# Fitting a minibinder to a histidine kinase

The binder covers a largely helical surface of a histidine kinase from an Acidobacteriota bacterium, where phenylalanines, valines and leucines form a hydrophobic patch with charged residues alongside. The starting design, a 74-residue minibinder, meets it with its second and third helices.

Target sequence, possibly one domain of the protein: MISDRLEKLVEEMVDRGVQFDDAVREFEKRFIARVLGHCDGSLTKTADTLGMHRNTLTRKMGQYRIKRRAG

Starting binder: MITKKDVINGMAEIEDLIVNKGDEKAASEKYDELEDAVLESIKEGSSKEVKEATYAFMSGTFNLFKVLFKLLKS

Backbone model:
């Protein structure tokens, strides 16, 4: 599964004509969620690790519907 | 622990595999290895070195998207 992430993304881009902005958003959504998980749900650690302000992280999580803890 | 330099070099290798060698499978495998190393380093802590490597990984990923979209326009 992990070994196929880039290959799958490239395939979707070729087959479906995914726009650049959509690819960036999908990556960012996935990566933020994975970093959050590796930071045990800590917004402060996640924002610091990603190099963004906590307010920016919170806004992006709302946009992407990412939850701190699985609900 | 992965460094910023490791990420930059890894991204350059991935781009070379895509652009010059046309080996998407090898590029995908290398990309997954690079991402896993970054995430493992994050799990250990959020040092300055980890933050710099993480930023380099995100920036490198965006650059790979640009490369891929440029190739698709050809």
């Amino acid at each position: 599964m992990i070994s196929d992430r880039l290959e799958k993304l490239v395939e979707e881009m070729v087959d479906r004509g995914v726009q650049f902005d959509d690819a960036v958003r999908e990556f960012e959504k996935r990566f933020i969620a994975r970093v959050l998980g590796h930071c045990d749900g800590s917004l402060t650690k996640t924002a610091d690790t990603l190099g963004m302000h906590r307010n920016t992280l919170t806004r992006k999580m709302g946009q992407y519907r990412i939850k701190r803890r699985a609900g | 622990m992965i460094t910023k330099k490791d990420v930059i070099n890894g991204m350059a290798e991935i781009e070379d595999l895509i652009v010059n060698k046309g080996d998407e499978k090898a590029a995908s495998e290398k990309y997954d290895e690079l991402e896993d190393a970054v995430l493992e380093s994050i799990k250990e802590g959020s040092s300055k070195e980890v933050k710099e490597a993480t930023y380099a990984f995100m920036s490198g990923t965006f650059n790979l998207f640009k490369v891929l979209f440029k190739l698709l326009k050809s």

All structures and changes in binding here are computed predictions, not measurements. Each variant is made from and compared with the parent, the best design so far.

## 1. p.Ile42Thr

Problem: Should p.Ile42Thr go into affinity maturation?

Solution: No; it is predicted to undermine binding. Ile42, on binder helix 2, rests against target Val35 and Thr49. The variant has no reliable bound model, but smaller, polar threonine probably covers these residues less well.

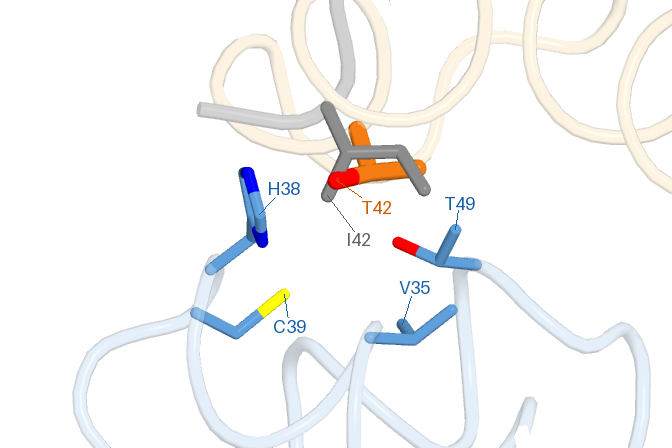
p.Ile42Thr, with the old side chain gray, the new one orange, and target Val35, His38, Cys39 and Thr49 blue. Throughout, dashed lines are the polar contacts of just the one model drawn; the description keeps to bonds found in a majority of the models.

## 2. p.Ser46Arg + p.Thr54Phe + p.Lys66Tyr

Problem: Does p.Ser46Arg + p.Thr54Phe + p.Lys66Tyr make the modelled binder less effective?

Solution: Yes, less effective by prediction. The parent's loop residue Ser46 grazes target Asp48 and Thr49. On helix 3, Thr54 meets target Phe31 and Thr49, and Lys66 meets target Phe20. Larger side chains may crowd these sites, but the variant's placement is uncertain and no substitution is isolated.

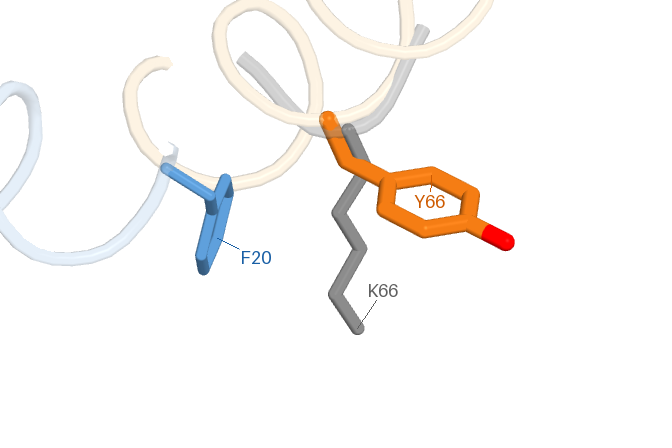
p.Lys66Tyr overlaid on the parent's pose, with target Phe20.

## 3. p.Leu39Ala

Problem: Is p.Leu39Ala tolerated without loss of predicted affinity?

Solution: No, predicted affinity is lost. Leu39, on helix 2, lies against target Arg34 and His38. Alanine's methyl group is probably too short to reach them, although the variant's contacts are unresolved.

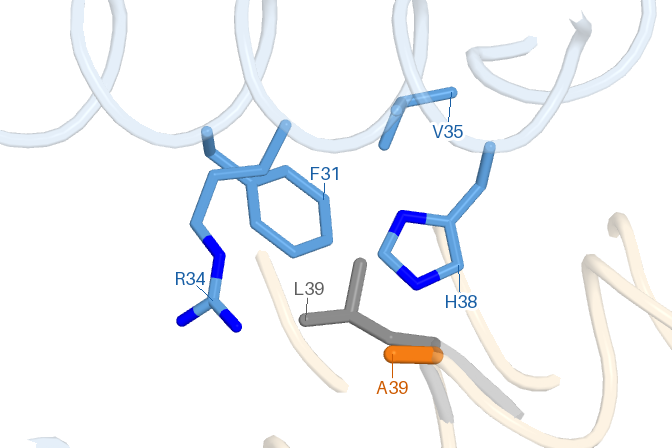
p.Leu39Ala overlaid on the parent's pose, with target Phe31, Arg34, Val35 and His38.

## 4. p.Ser28Asp

Problem: Is the p.Ser28Asp variant predicted to be the better binder?

Solution: Yes, predicted better, and it becomes the parent. Ser28, on helix 2, hydrogen-bonds to the backbone of target Ser3. Aspartate keeps that bond and also packs against the residue, while binder Tyr31 gains contact with target Ile2. The closer fit apparently outweighs the like charge of nearby target Asp4.

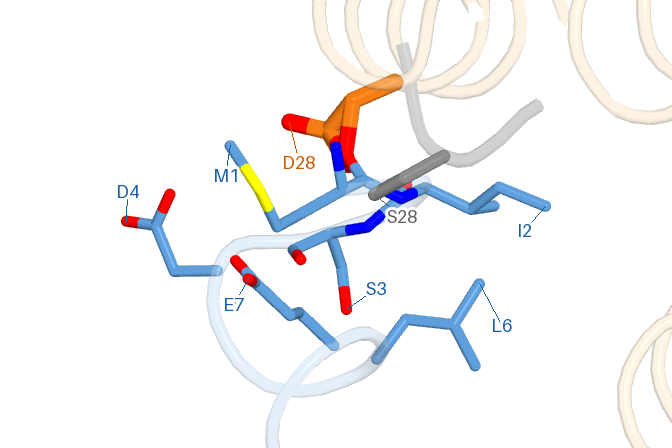
p.Ser28Asp with target Ile2, Ser3 and Asp4.

## 5. p.Leu39Phe + p.Ser46Thr + p.Lys51Glu

Problem: For p.Leu39Phe + p.Ser46Thr + p.Lys51Glu, which way does predicted binding move, if at all?

Solution: Downward: predicted binding deteriorates sharply. In the parent, Leu39 touches target Arg34, Val35 and His38, Ser46 makes only glancing contact, and Lys51 on helix 3 forms a salt bridge with target Asp48. Glutamate could repel that aspartate, and phenylalanine could fit poorly. Neither is tested alone, and no dependable pose emerges.

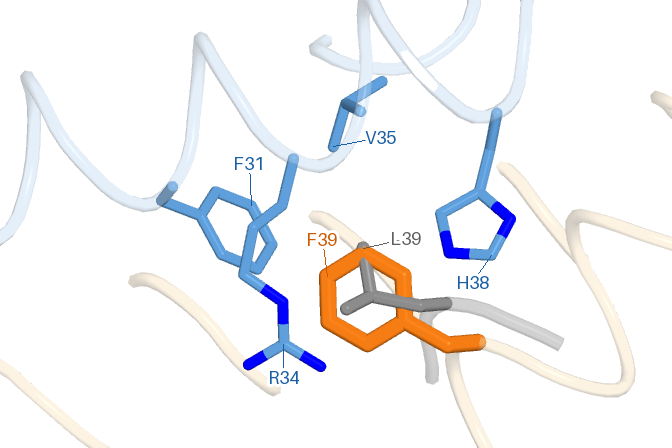
p.Leu39Phe with target Phe31, Arg34, Val35 and His38.

## 6. p.Phe65Tyr

Problem: Should p.Phe65Tyr go into affinity maturation?

Solution: Not on this result; it is predicted to undermine binding severely. Phe65, on helix 3, nestles among target Leu9, Phe20, Ala23, Val24 and Phe27. Tyrosine keeps the ring and adds a hydroxyl. The variant cannot be placed with confidence, so contacts do not explain the loss.

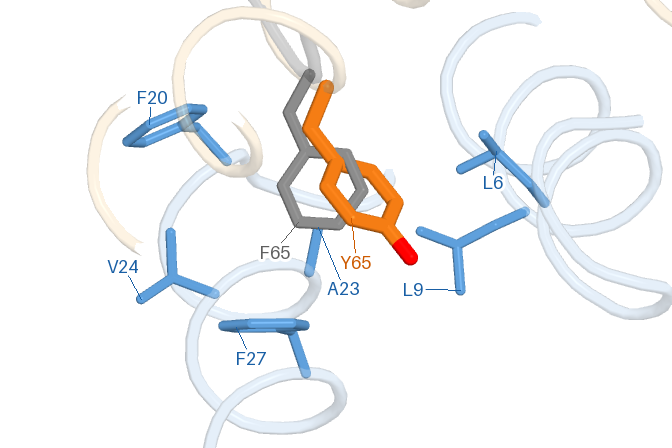
p.Phe65Tyr overlaid on the parent's pose, with target Leu9, Phe20, Ala23, Val24 and Phe27.

## 7. p.Lys25Arg + p.Leu64Ala

Problem: Does p.Lys25Arg + p.Leu64Ala make the modelled binder less effective?

Solution: Yes, it is predicted to be far less effective. Neither Lys25 on helix 2 nor Leu64 on helix 3 steadily touches the target, and the variant's pose is uncertain, so contacts offer no explanation. Shortening Leu64 might loosen the binder's own packing.

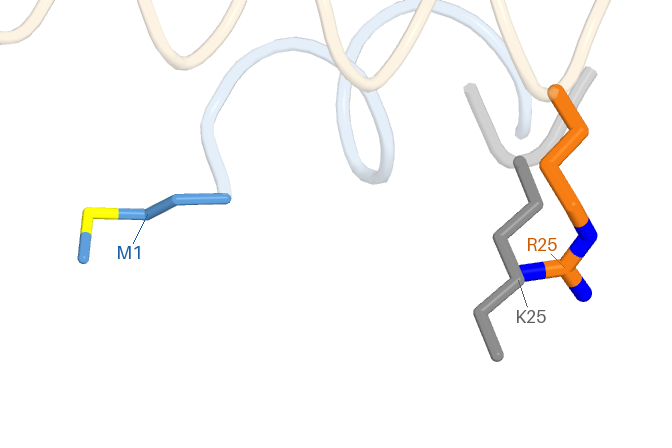
p.Lys25Arg with target Met1.

## 8. p.Glu35Gln

Problem: Is p.Glu35Gln tolerated without loss of predicted affinity?

Solution: No, much predicted affinity is lost. Glu35, on helix 2, forms salt bridges with target Arg30 and Arg34. Glutamine is similar in size but neutral, which suggests that the charge matters, though the variant yields no trustworthy complex.

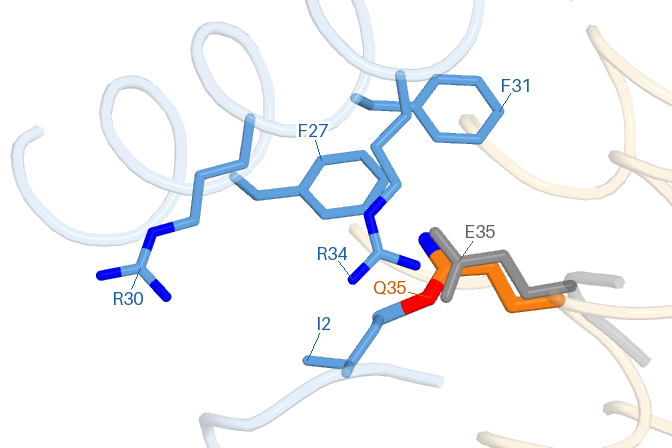
p.Glu35Gln with target Arg30, Phe31 and Arg34.

## 9. p.Lys43Met

Problem: Is the p.Lys43Met variant predicted to be the better binder?

Solution: No, predicted far worse. Lys43, on helix 2, leans on target His38. Methionine keeps a long chain but removes the charge. The new contacts are unknown, and the old one does not explain so large a drop.

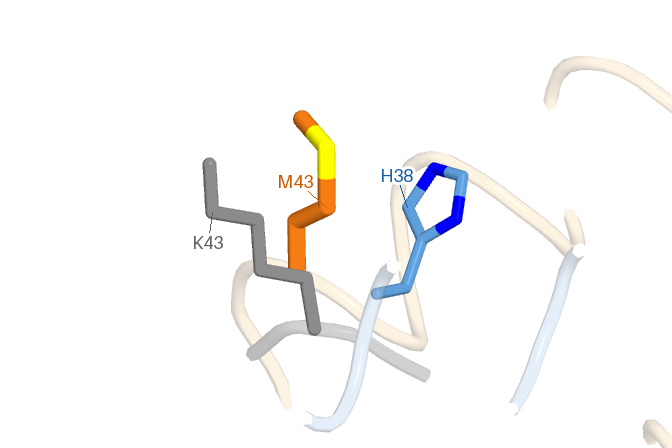
p.Lys43Met with target His38.

## 10. p.Phe65Arg

Problem: For p.Phe65Arg, what is the direction of any predicted change in binding?

Solution: Downward: computed binding deteriorates greatly. The parent's ring occupies the nonpolar pocket lined by target Leu9, Phe20, Ala23, Val24 and Phe27. No clear pose is found with arginine, whose charge would probably be costly to bury there.

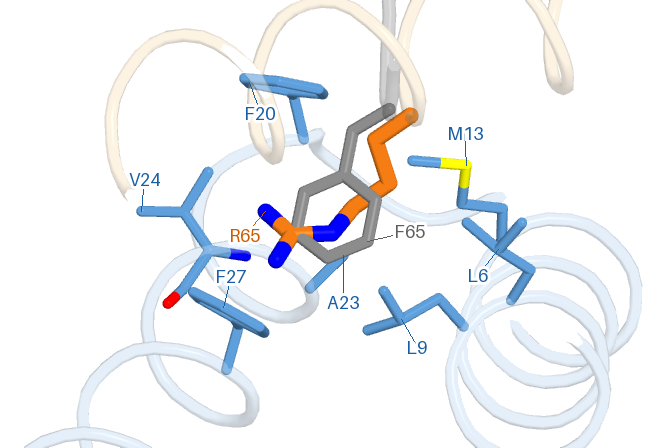
p.Phe65Arg with target Leu9, Phe20, Ala23, Val24 and Phe27.

## 11. p.Phe62His

Problem: Should p.Phe62His go into affinity maturation?

Solution: No; it is expected to undermine binding badly. Phe62, on helix 3, covers target Val24 and Phe27. Histidine's smaller, more polar ring probably suits these hydrophobic partners less well, though its position is uncertain.

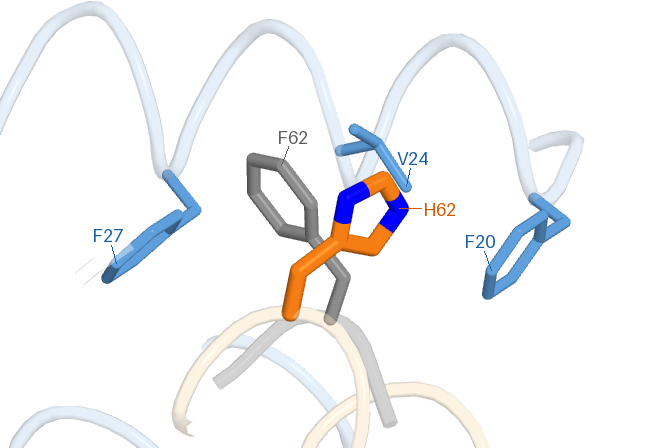
p.Phe62His with target Phe20, Val24 and Phe27.

## 12. p.Glu35Trp + p.Leu39Tyr + p.Phe69Trp

Problem: Does p.Glu35Trp + p.Leu39Tyr + p.Phe69Trp make the modelled binder less effective?

Solution: Yes, far less effective by prediction. The binder gives up the charge that pairs with target Arg30 and Arg34. It also gains bulk where Leu39 meets target Arg34, Val35 and His38, and where Phe69, on helix 3, meets target Met13. No reliable pose results. Variant 8 suggests that losing Glu35 could suffice.

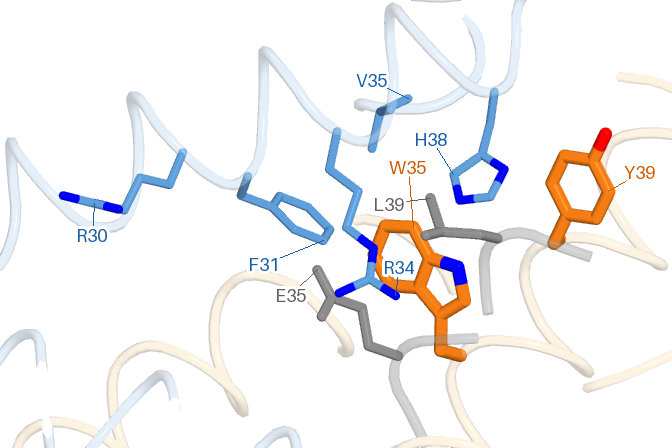
p.Glu35Trp + p.Leu39Tyr with target Arg30, Arg34, Val35 and His38.

## 13. p.Glu24Leu

Problem: Is p.Glu24Leu tolerated without loss of predicted affinity?

Solution: Yes, and predicted affinity even improves, making this the parent. Glu24, on helix 2, sits near the like charge of target Glu7, whereas leucine packs against target Val10. Binder Asp28 gains a hydrogen bond to the backbone of target Leu6, while binder Tyr31 loses target Ile2. Trading repulsion for hydrophobic contact plausibly explains the gain.

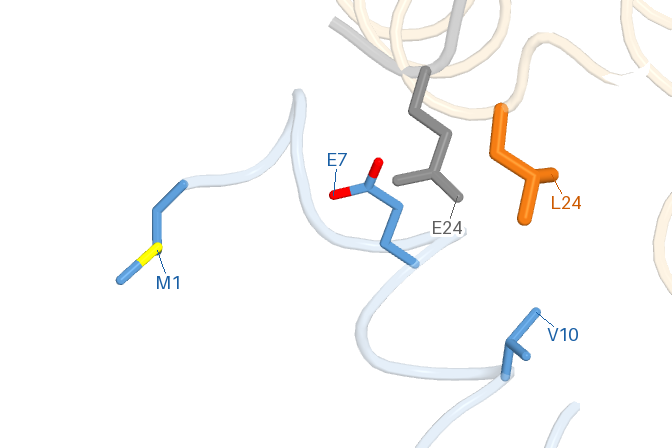
p.Glu24Leu with target Met1, Glu7 and Val10.

## 14. p.Phe62Lys

Problem: Is the p.Phe62Lys variant predicted to be the better binder?

Solution: No, predicted worse. Lysine still reaches target Val24 but loses the parent's contact with target Phe27. Together with the histidine result, this suggests that binder position 62 needs a nonpolar ring.

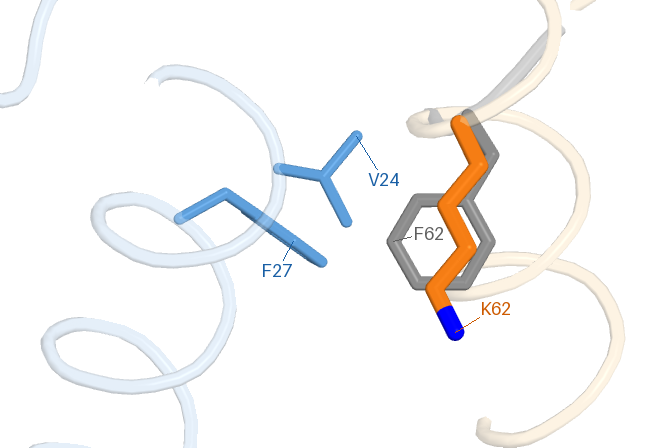
p.Phe62Lys with target Val24 and Phe27.

## 15. p.Leu68Phe + p.Leu72His

Problem: For p.Leu68Phe + p.Leu72His, which way does predicted binding move, if at all?

Solution: Downward: predicted binding deteriorates steeply. On helix 3, Phe68 touches target Val10, as leucine does. His72 exchanges leucine's contacts with target Val10 and Met13 for target Val14. Extra bulk at 68 or a polar ring at 72 may suit this nonpolar surface poorly, but their effects cannot be separated.

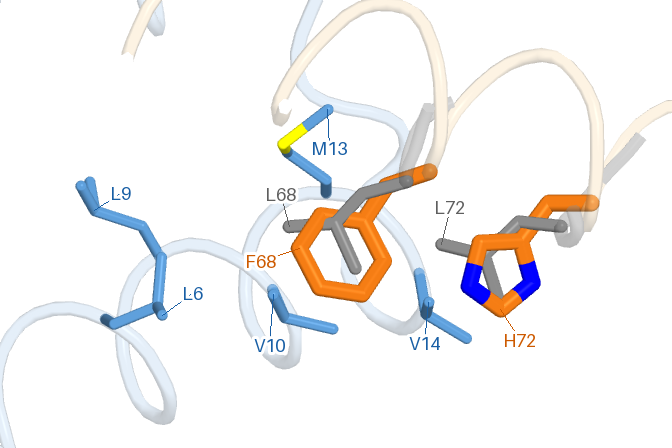
p.Leu68Phe + p.Leu72His with target Val10, Met13 and Val14.

## 16. p.Val38Lys + p.Leu39Ile

Problem: Should p.Val38Lys + p.Leu39Ile go into affinity maturation?

Solution: No; the pair is predicted to undermine binding severely. On helix 2, Val38 only brushes target Phe31, while Leu39 fits against target Arg34, Val35 and His38. A charge near the aromatic ring, or isoleucine's branching beside the backbone, could disturb the fit. The modelled complex is too uncertain to say.

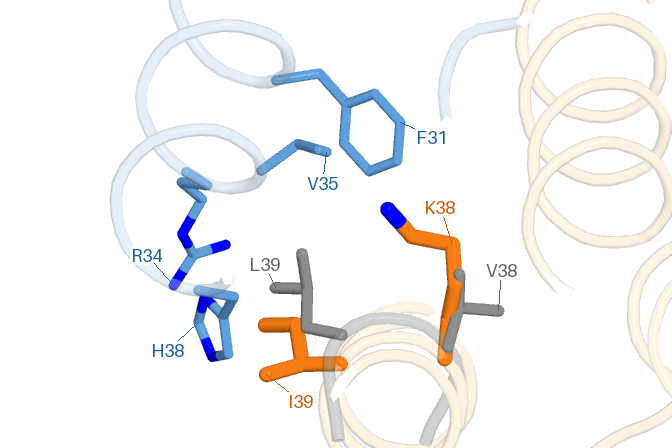
p.Val38Lys + p.Leu39Ile overlaid on the parent's pose, with target Phe31, Arg34, Val35 and His38.

## 17. p.Thr54Val + p.Phe65Tyr

Problem: Does p.Thr54Val + p.Phe65Tyr make the modelled binder less effective?

Solution: No, it is predicted to be more effective, and both substitutions enter the parent. Val54 replaces a hydroxyl with a methyl, keeping target Phe31 and Thr49 and adding target Leu50. Tyr65 keeps phenylalanine's pocket contacts and adds target Leu6. Binder Glu35, Leu39 and Ile42 gain packing against target Arg34, Phe31 and His38, respectively.

Because p.Phe65Tyr alone fares far worse in variant 6, its effect may depend on context. Val54 could compensate for it, or the inherited Leu24 could help accommodate it; neither possibility is isolated.

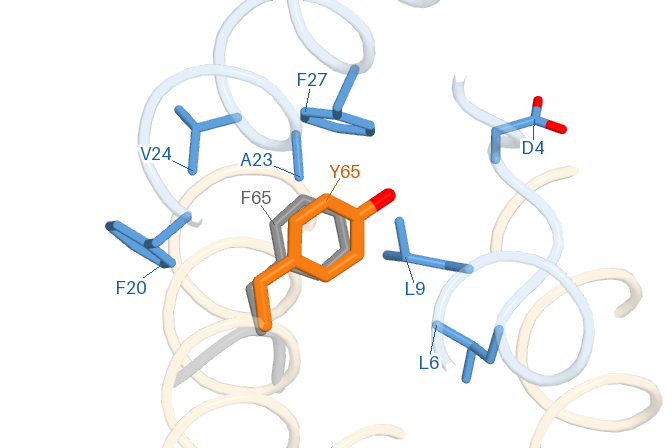
p.Phe65Tyr with target Leu6, Leu9, Phe20, Ala23, Val24 and Phe27.

## 18. p.Met11Leu + p.Tyr55Asp + p.Leu72Ala

Problem: Is p.Met11Leu + p.Tyr55Asp + p.Leu72Ala tolerated without loss of predicted affinity?

Solution: Yes, predicted affinity even improves, and all three are kept. Binder positions 11, on helix 1, and 55, on helix 3, make no lasting target contact before or after. Ala72 retains target Met13 but gives up target Val10 and Val14, while binder Leu68 gains target Leu6. These contacts do not clearly explain the improvement, and no single substitution can take the credit.

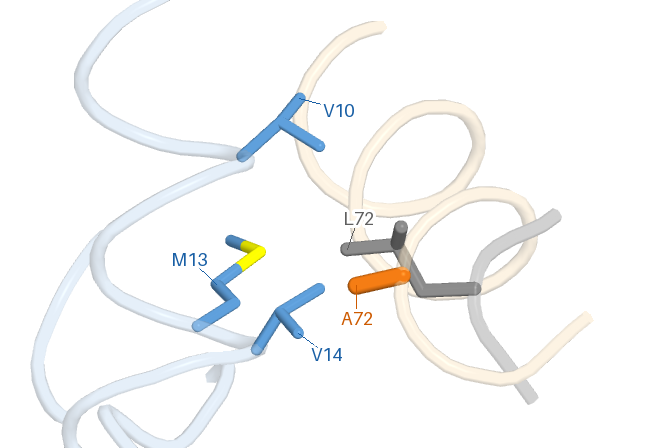
p.Leu72Ala with target Val10, Met13 and Val14.

## What the target wants from a binder

The best design is variant 18, predicted to bind far better than the start. It carries p.Met11Leu + p.Glu24Leu + p.Ser28Asp + p.Thr54Val + p.Tyr55Asp + p.Phe65Tyr + p.Leu72Ala, and its interface is modelled with confidence.

Final binder: MITKKDVINGLAEIEDLIVNKGDLKAADEKYDELEDAVLESIKEGSSKEVKEAVDAFMSGTFNLYKVLFKLAKS

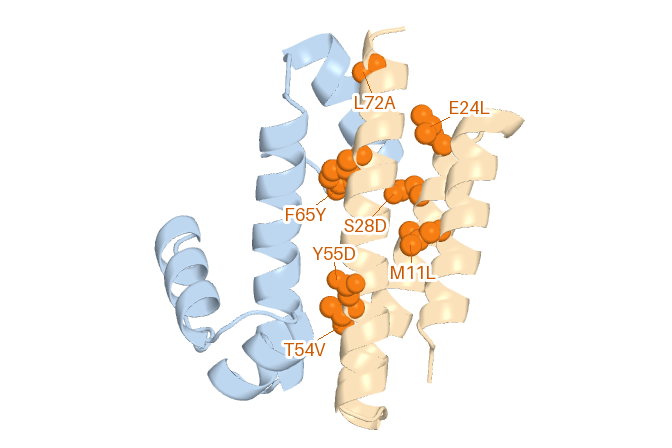
The final complex, with the target pale blue, the binder pale orange and side chains that differ from the start as orange spheres.

On binder helix 3, the predictions favor a broad hydrophobic face. Phe62 covers target Val24 and Phe27, and an aromatic ring at 65 fills the adjoining pocket, with tyrosine favored only in the later combination. Val54 reaches target Leu50. Binder Phe57, Met58, Leu68 and Phe69 extend the face, though none is tested alone, and position 72 can be small.

On binder helix 2, they favor leucine at 24 against target Val10, and aspartate at 28, which in the final model pairs with target Arg5 and hydrogen-bonds to the target's backbone. They also favor a negative charge at 35 for target Arg34, and aliphatic Leu39 and Ile42 against target Val35 and His38.

The predictions argue against neutralizing binder Glu35, shrinking Leu39 or Ile42, and placing histidine or lysine at 62 or arginine at 65. They also disfavor methionine at 43, for unclear reasons, and every tested combination that reshapes Leu39.